The target is an N-terminal domain-containing protein from Maribacter, and the sequence used here may be a single domain of it. A nanobody is modelled against a site formed from its helices, strands and loops.

Target sequence: METAERKESIQEKRERLKDLSSRAKAIREELLKKCKTPQEVAELEAMSINDLIVKYIYQDEKNQIFNTFKGWIKNGFSVRKGEKAFLLWGRKKQTVEDAKGEEKTEELEFFPVTYVFSNLQVKAFSNGQN

Starting nanobody: QVQLVETGGGLVQTGGSLRLSCKASGRTKSINFMGWFRQAPGKERDFVAKIMTVLGGTTYADSVKGRFTISRDNASNMVYLLMNNLKPEDTAVYYCAARSGGIFLNDPAEGYAYWGQGTQVTVSS

Here is the predicted structure of the unmutated complex.
Amino acid sequence: METAERKESIQEKRERLKDLSSRAKAIREELLKKCKTPQEVAELEAMSINDLIVKYIYQDEKNQIFNTFKGWIKNGFSVRKGEKAFLLWGRKKQTVEDAKGEEKTEELEFFPVTYVFSNLQVKAFSNGQN
Amino acid sequence: QVQLVETGGGLVQTGGSLRLSCKASGRTKSINFMGWFRQAPGKERDFVAKIMTVLGGTTYADSVKGRFTISRDNASNMVYLLMNNLKPEDTAVYYCAARSGGIFLNDPAEGYAYWGQGTQVTVSS
Repeated sequence: METAERKESIQEKRERLKDLSSRAKAIREELLKKCKTPQEVAELEAMSINDLIVKYIYQDEKNQIFNTFKGWIKNGFSVRKGEKAFLLWGRKKQTVEDAKGEEKTEELEFFPVTYVFSNLQVKAFSNGQN
Repeated sequence: QVQLVETGGGLVQTGGSLRLSCKASGRTKSINFMGWFRQAPGKERDFVAKIMTVLGGTTYADSVKGRFTISRDNASNMVYLLMNNLKPEDTAVYYCAARSGGIFLNDPAEGYAYWGQGTQVTVSS
């Protein structure tokens, strides 16, 4: 409920994400010590910070899958009103098209915050599920 | 740790129907999506359809919308692809695929780690 609470600033959200990132990296380091095969090492080292945060911090028996608001819509679901997002890092490099239609990469000064929602926070469009 | 086995392929005339089945076994509780892909001779593998195991949401390639239906039976760990009004261009090897992971991507084909052996579908003129 947000009715009486102070809104968290972008800087405060970034600090929470930095803490989550540090925790996720520490978890990866501990898991690497327990790997039994080169395959396990490679898979774990290939995981992004976002992947680690979701898998080892956010995910539980009920909160199983996550996407942005737009990502859920593309899959036939909308986020229920009033739901609070989970924080992840957005992309620092943005793809834009130039006048010729060719892709160009722009790099932001900082990784932006992006907002994701779990399967518990969404509902199917009114026509149901197939 | 997940094995997928497809059945139901075969030869069918244009306009006909087939139902493909995929049985998942092993550590299936971690699977969040199952889908069907196909590969025609000399072509790259193409996305056909997917279903979320948690919420049942489905997505289809434009070329099969309205003709194909993906469904899932949680009790049997089965995923089906009902293919109606088949055309010669639907001829391909059809693969069942599965993915795990907590963040699902916008690209329907991205992130599938488990694949079946494939089943041939041939649609005669």

The site centres on the target loop from Q64 to T68, with helix residues such as N50, W72 and N75 and strand residues F77 and L88 nearby. The nanobody's CDR3 loop pairs with the backbone of target F66, while CDR2 covers W72 and F77. Numbering runs sequentially along each chain rather than by an antibody scheme. All structures and binding effects here are computed, not measured. Each round alters the working design, meaning the best so far.

The first round pairs M52L in CDR2 with I103L in CDR3. Binder M52 rests against target W72, N75 and F77, and I103 against target N50, V54 and L88. The prediction is favorable, and both changes are kept. L52 only grazes the target, but L103 adds target F66 to its neighbours, and binder F33 now meets target I65. Leucine may fit the hydrophobic patch better at 103, though neither change is tested alone.

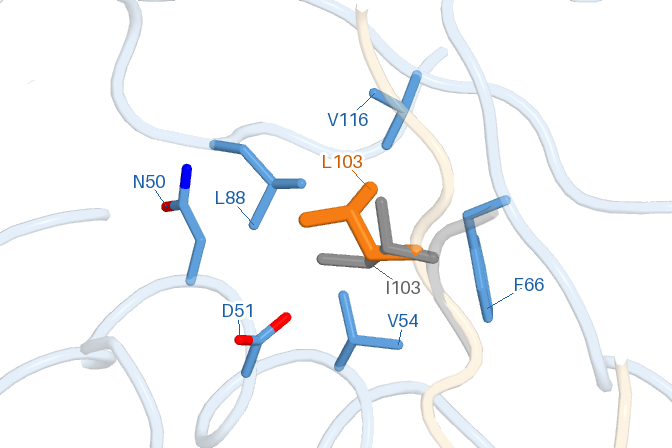
I103L among target N50, V54, F66 and L88, with the old side chain gray, the new one orange and target residues blue. In every panel, a dashed line is a polar contact in that particular model; some don't hold up in repeat predictions, and the text doesn't count them.

Round two tries G102S in CDR3, where the glycine hydrogen-bonds to target F66, backbone to backbone. The model expects binding to fall sharply, so glycine stays. Serine preserves that bond and adds one to target Q59, while binder L52 gains target F77. These contacts do not explain the loss; perhaps the loop needs a backbone shape that glycine adopts most easily.

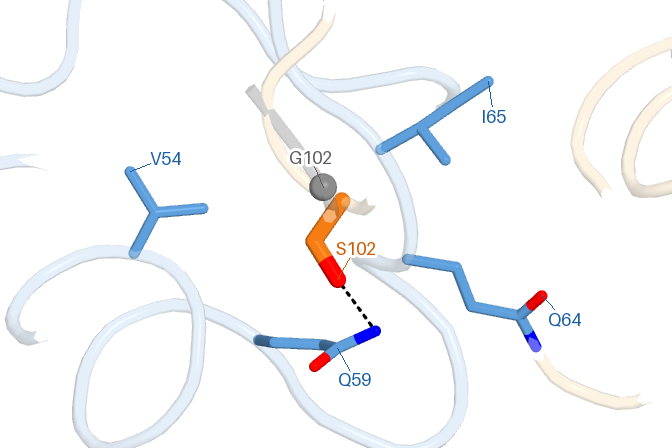
G102S beside target V54, Q59, Q64 and I65.

Next come F104L and L105V in CDR3. Binder F104 lies against target I65, F66, N67 and W72, and L105 touches N67. With these changes, the binder is predicted to underperform the working design, and both are dropped. L104 loses the packing against F66 and W72 and a backbone hydrogen bond to N67, while V105 makes no lasting contact. The smaller side chains probably leave this surface less well covered.

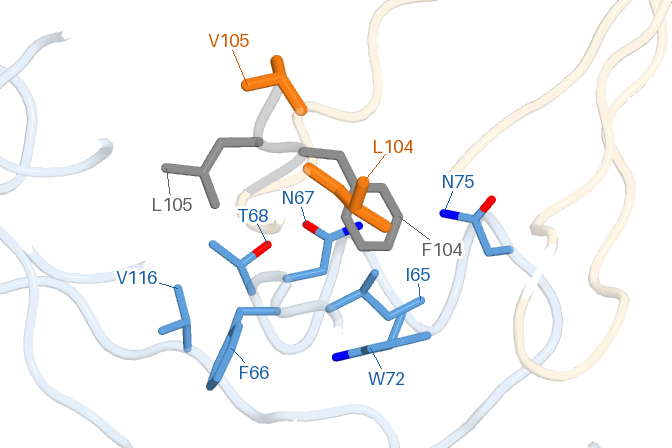
F104L and L105V with target I65, F66, N67 and W72.

Round four combines L52Y and G57Y in CDR2. Binder L52 brushes target I65, W72 and N75, and G57 brushes N75 and F77. Predicted engagement is greatly reduced, and neither change is kept. The model cannot place this variant reliably, so there are no contacts to interpret. One or both rings may be too bulky.

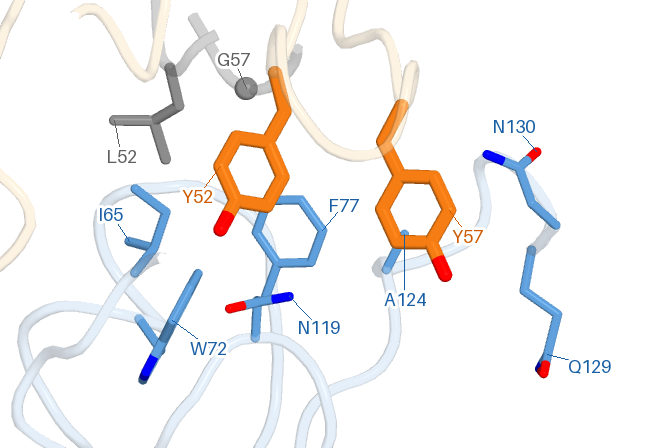
L52Y and G57Y near target I65, W72, F77 and N119.

F104G removes the CDR3 ring that sits against target I65, F66, N67 and W72. The computed effect is unfavorable, and F104 stays. The backbone bond to F66 survives, and binder L52 and T59 pick up target W72 and K74, respectively, but position 104 loses its packing. This single change suggests that the ring matters beyond the backbone pairing.

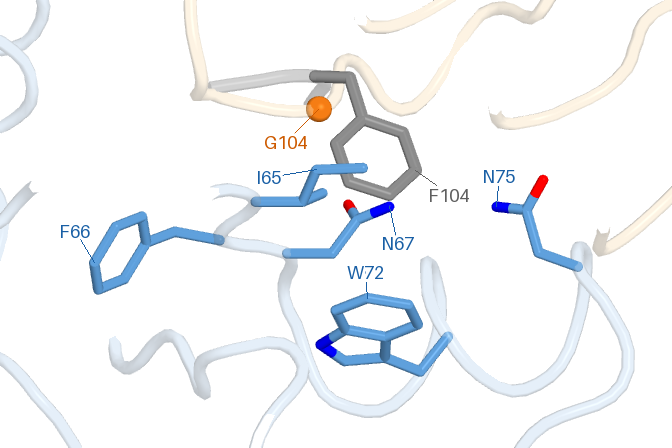
F104G with target I65, F66, N67, W72 and N75.

Round six makes G102H, putting a ring on the residue paired with target F66. The model expects a steep drop in binding, and the change is discarded. Histidine keeps the pairing, touches target K55 and Q59 and hydrogen-bonds to the Q64 backbone, while binder V54 loses target N119. As with serine, the added contacts may come at the cost of strain.

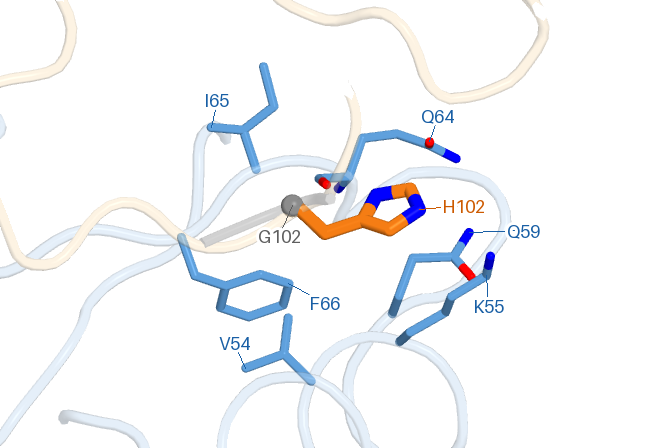
G102H beside target K55, Q59, Q64 and F66.

G102I offers a branched, nonpolar side chain at the same position opposite target F66. With it, the binder is predicted to fall far behind the working design, which stands. Isoleucine keeps the backbone bond and reaches target V54, K55 and Q59, but the nanobody shifts, separating binder F33 from target I65 and binder L55 from target W72. Since polar and nonpolar replacements both suffer, space or backbone geometry seems the likelier constraint.

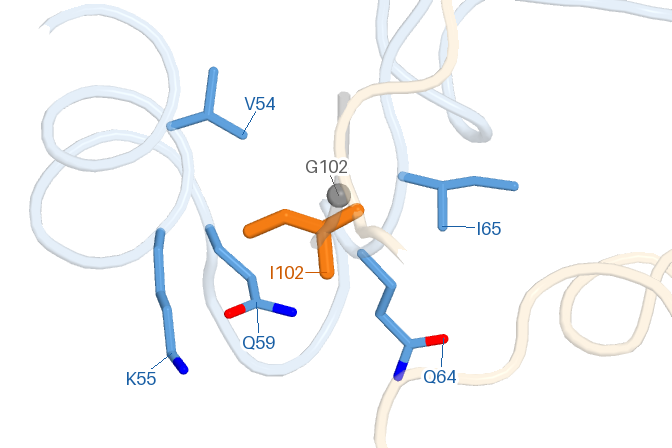
G102I beside target V54, K55 and Q59.

Round eight joins G57Y in CDR2 to L103Y in CDR3. Binder G57 skims target N75 and F77, while L103 nestles among target N50, V54, F66 and L88. Modelled engagement is much weaker, so both are set aside. No trustworthy placement emerges. Tyrosine may overfill the patch around 103, but G57Y also appears in round four and could be responsible.

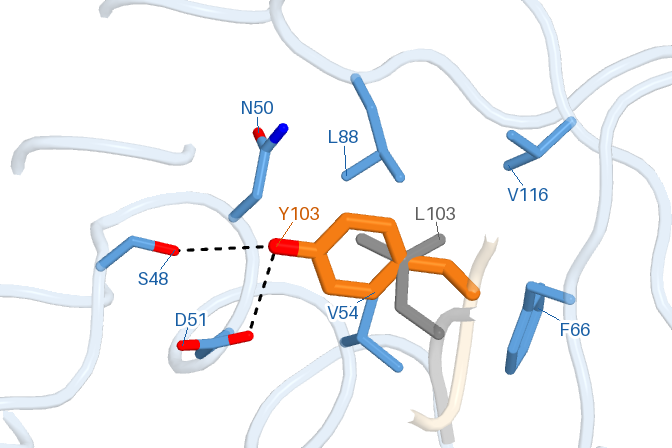
L103Y among target N50, V54, F66 and L88.

L55Y and G102N arrive together. Binder L55, in CDR2, covers target W72, F77 and N119, and G102 pairs with target F66. The prediction is strongly unfavorable, and the working design is unchanged. The arrangement of the complex is too uncertain to read. Losing the glycine could be enough, given the earlier rounds, so we learn little about L55Y.

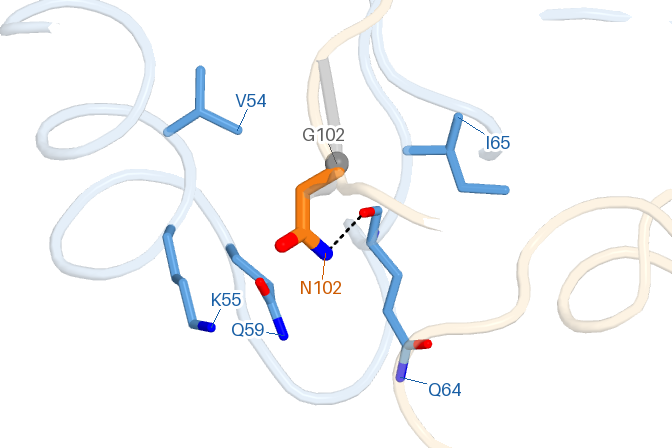
G102N near target V54, K55, Q59 and Q64.

Round ten tries N106D, at a CDR3 residue in faint contact with target K74. The model expects binding to hold about level, and N106 is retained. The aspartate settles against K74 more fully. Opposite charges attract, but at the edge of an interface water may screen much of the benefit.

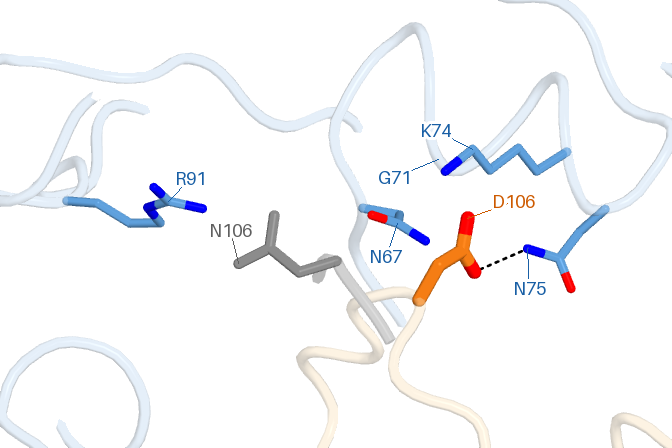
N106D with target N67, K74 and N75.

Round eleven combines G102W and Y114H in CDR3. Binder G102 has its backbone bond to target F66, whereas Y114 has no persistent target contact. This pair is predicted to leave the binder far below the working design, and it is dropped. The model finds no dependable binding arrangement. Crowding by tryptophan would fit the other results at 102, although Y114H may contribute.

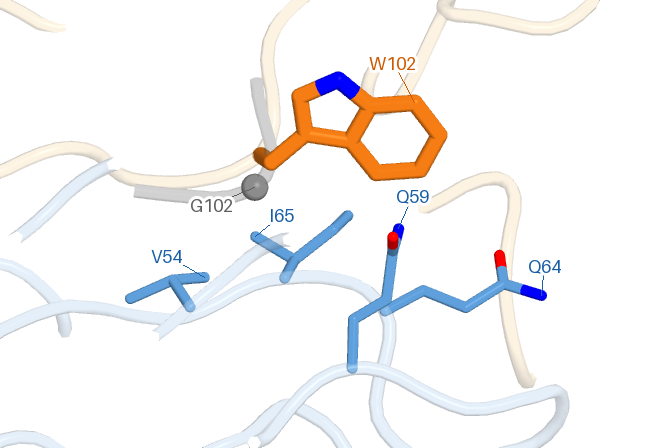
G102W near target V54, Q59, Q64 and I65.

L105M replaces a CDR3 leucine that leans on target N67. Predicted engagement is comparable to that of the working design, so the change is not adopted in this round. The longer, more flexible methionine reaches target T68 and V116 instead, apparently an even trade.

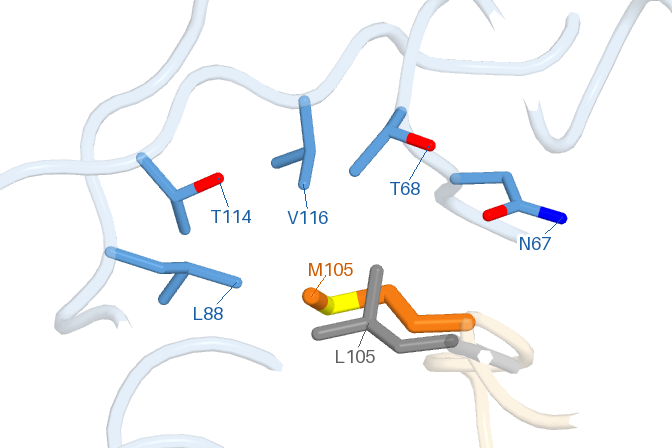
L105M with target N67, T68 and V116.

Round thirteen makes V54I in the binder's CDR2, where valine touches target Q64, I65 and N119. There is essentially no computed effect, and valine stays. Isoleucine holds Q64 and I65 but loses N119. Either branched side chain seems adequate here.

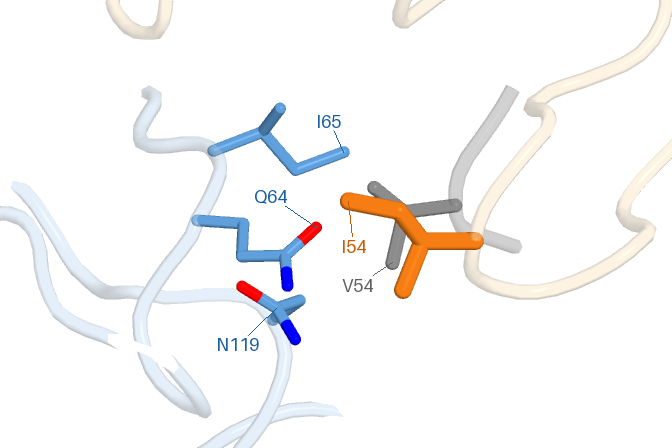
Binder V54I beside target Q64, I65 and N119.

F33I changes a CDR1 ring that rests on target I65. The model expects binding to rise, and I33 joins the working design. Isoleucine makes no consistent target contact, so direct contacts do not explain the gain. A smaller residue might let the neighbouring loops settle more comfortably.

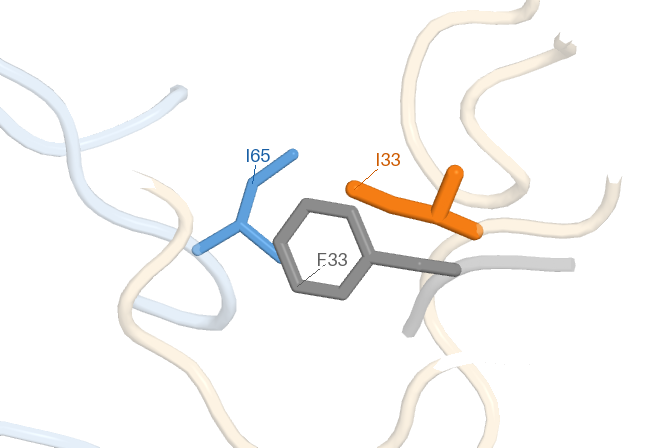
F33I near target I65.

Round fifteen pairs L52K with T59S in CDR2. Binder L52 now lightly contacts target I65, W72, N75 and F77, and T59 just reaches target K74 and N75. Carrying both, the binder is expected to trail the working design badly, so neither is kept. The model cannot settle on a placement. A charge beside a largely hydrophobic patch could be costly, as could a larger residue at 52, but T59S cannot be excluded.

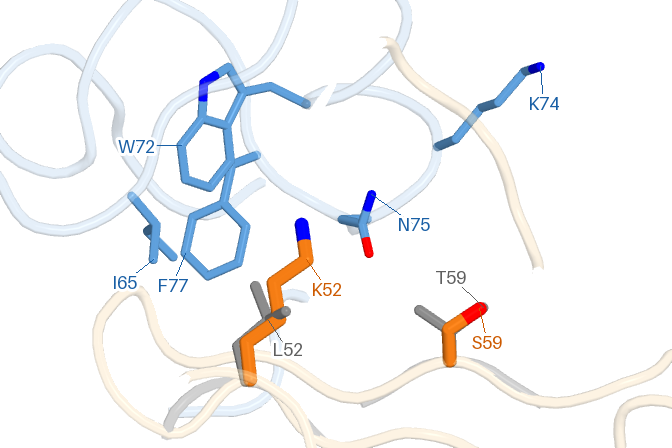
L52K and T59S, laid onto the earlier design's pose, with target I65, W72, K74, N75 and F77.

Next are G101R and L105M in CDR3. Binder G101 hardly reaches target Q59, and L105 lies against target N67. Predicted engagement improves, and both are carried forward. R101 stretches along target M47 and forms a salt bridge with D51, while M105 meets target T68. Binder L52 also firms up against target I65, and F104 gains target N75. Because L105M alone is neutral in round twelve, the arginine's charge pairing is the likelier cause, though that comparison predates F33I.

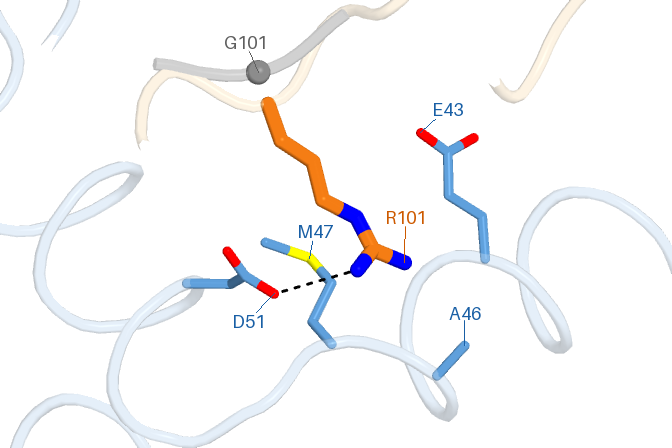
G101R with target E43, A46, M47 and D51.

Round seventeen applies G102S again, now with R101 beside the glycine that pairs with target F66. The prediction is unfavorable, and G102 remains. Serine keeps the pairing and hydrogen-bonds to target Q59 and the Q64 backbone, while binder F104 loses target N75. The penalty is milder than before, but again suggests that a side chain here disturbs the loop.

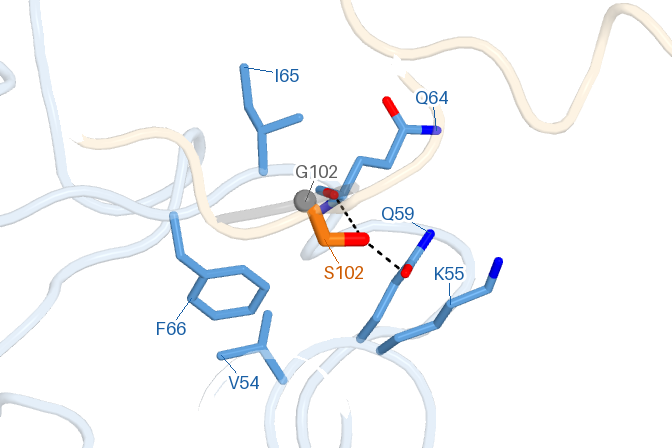
G102S beside target Q59, Q64 and F66.

M34L alters a CDR1 residue with no regular target contact. The model expects binding to stay about the same, and M34 is kept. Leucine also stays clear of the target, although binder F104 loses target N75. This position usually faces a nanobody's core, where a similar hydrophobic residue may serve equally well.

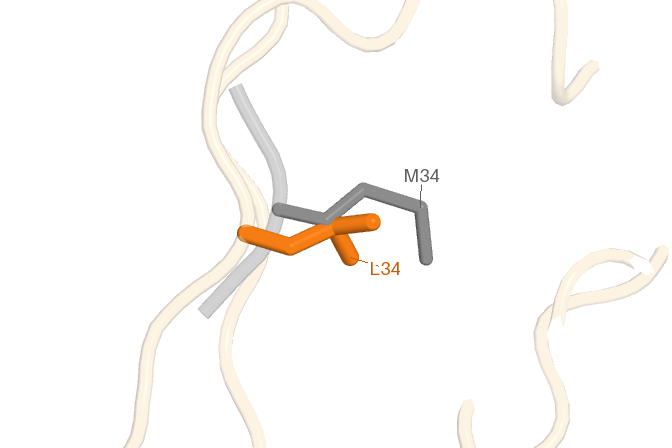
M34L, with no target residue close enough to be drawn.

The best design overall comes from round sixteen and carries F33I, M52L, G101R, I103L and L105M. Its interface is modelled with confidence, and it is predicted to bind far better than the starting nanobody.

Final sequence: QVQLVETGGGLVQTGGSLRLSCKASGRTKSINIMGWFRQAPGKERDFVAKILTVLGGTTYADSVKGRFTISRDNASNMVYLLMNNLKPEDTAVYYCAARSRGLFMNDPAEGYAYWGQGTQVTVSS

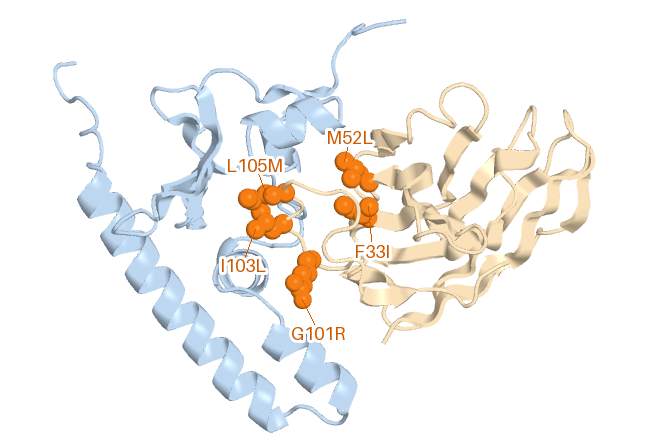
The whole final complex, with the target pale blue, the binder pale orange and side chains that differ from the start shown as orange spheres.

For this target, the predictions favor an interface carried by binder positions 101 to 104. That means arginine at 101 to reach target D51, glycine at 102 to pair with the F66 backbone, an aliphatic residue such as leucine at 103 against F66 and L88, and phenylalanine at 104 spanning I65 to N67 and W72. In support, medium-sized hydrophobic residues at binder 52, 54 and 55 cover target I65, W72 and F77, while binder K50 and Y114 hydrogen-bond to target N75 and E43, respectively. Isoleucine is preferred to phenylalanine at binder 33, and the conservative changes tried singly at 34, 54, 105 and 106 make little difference.

The predictions argue against any side chain tried at 102, however attractive its new contacts look, and against shrinking F104. They also discourage tyrosine at binder 52, 55, 57 or 103 and lysine at 52, though less certainly, because each is tested only alongside another change.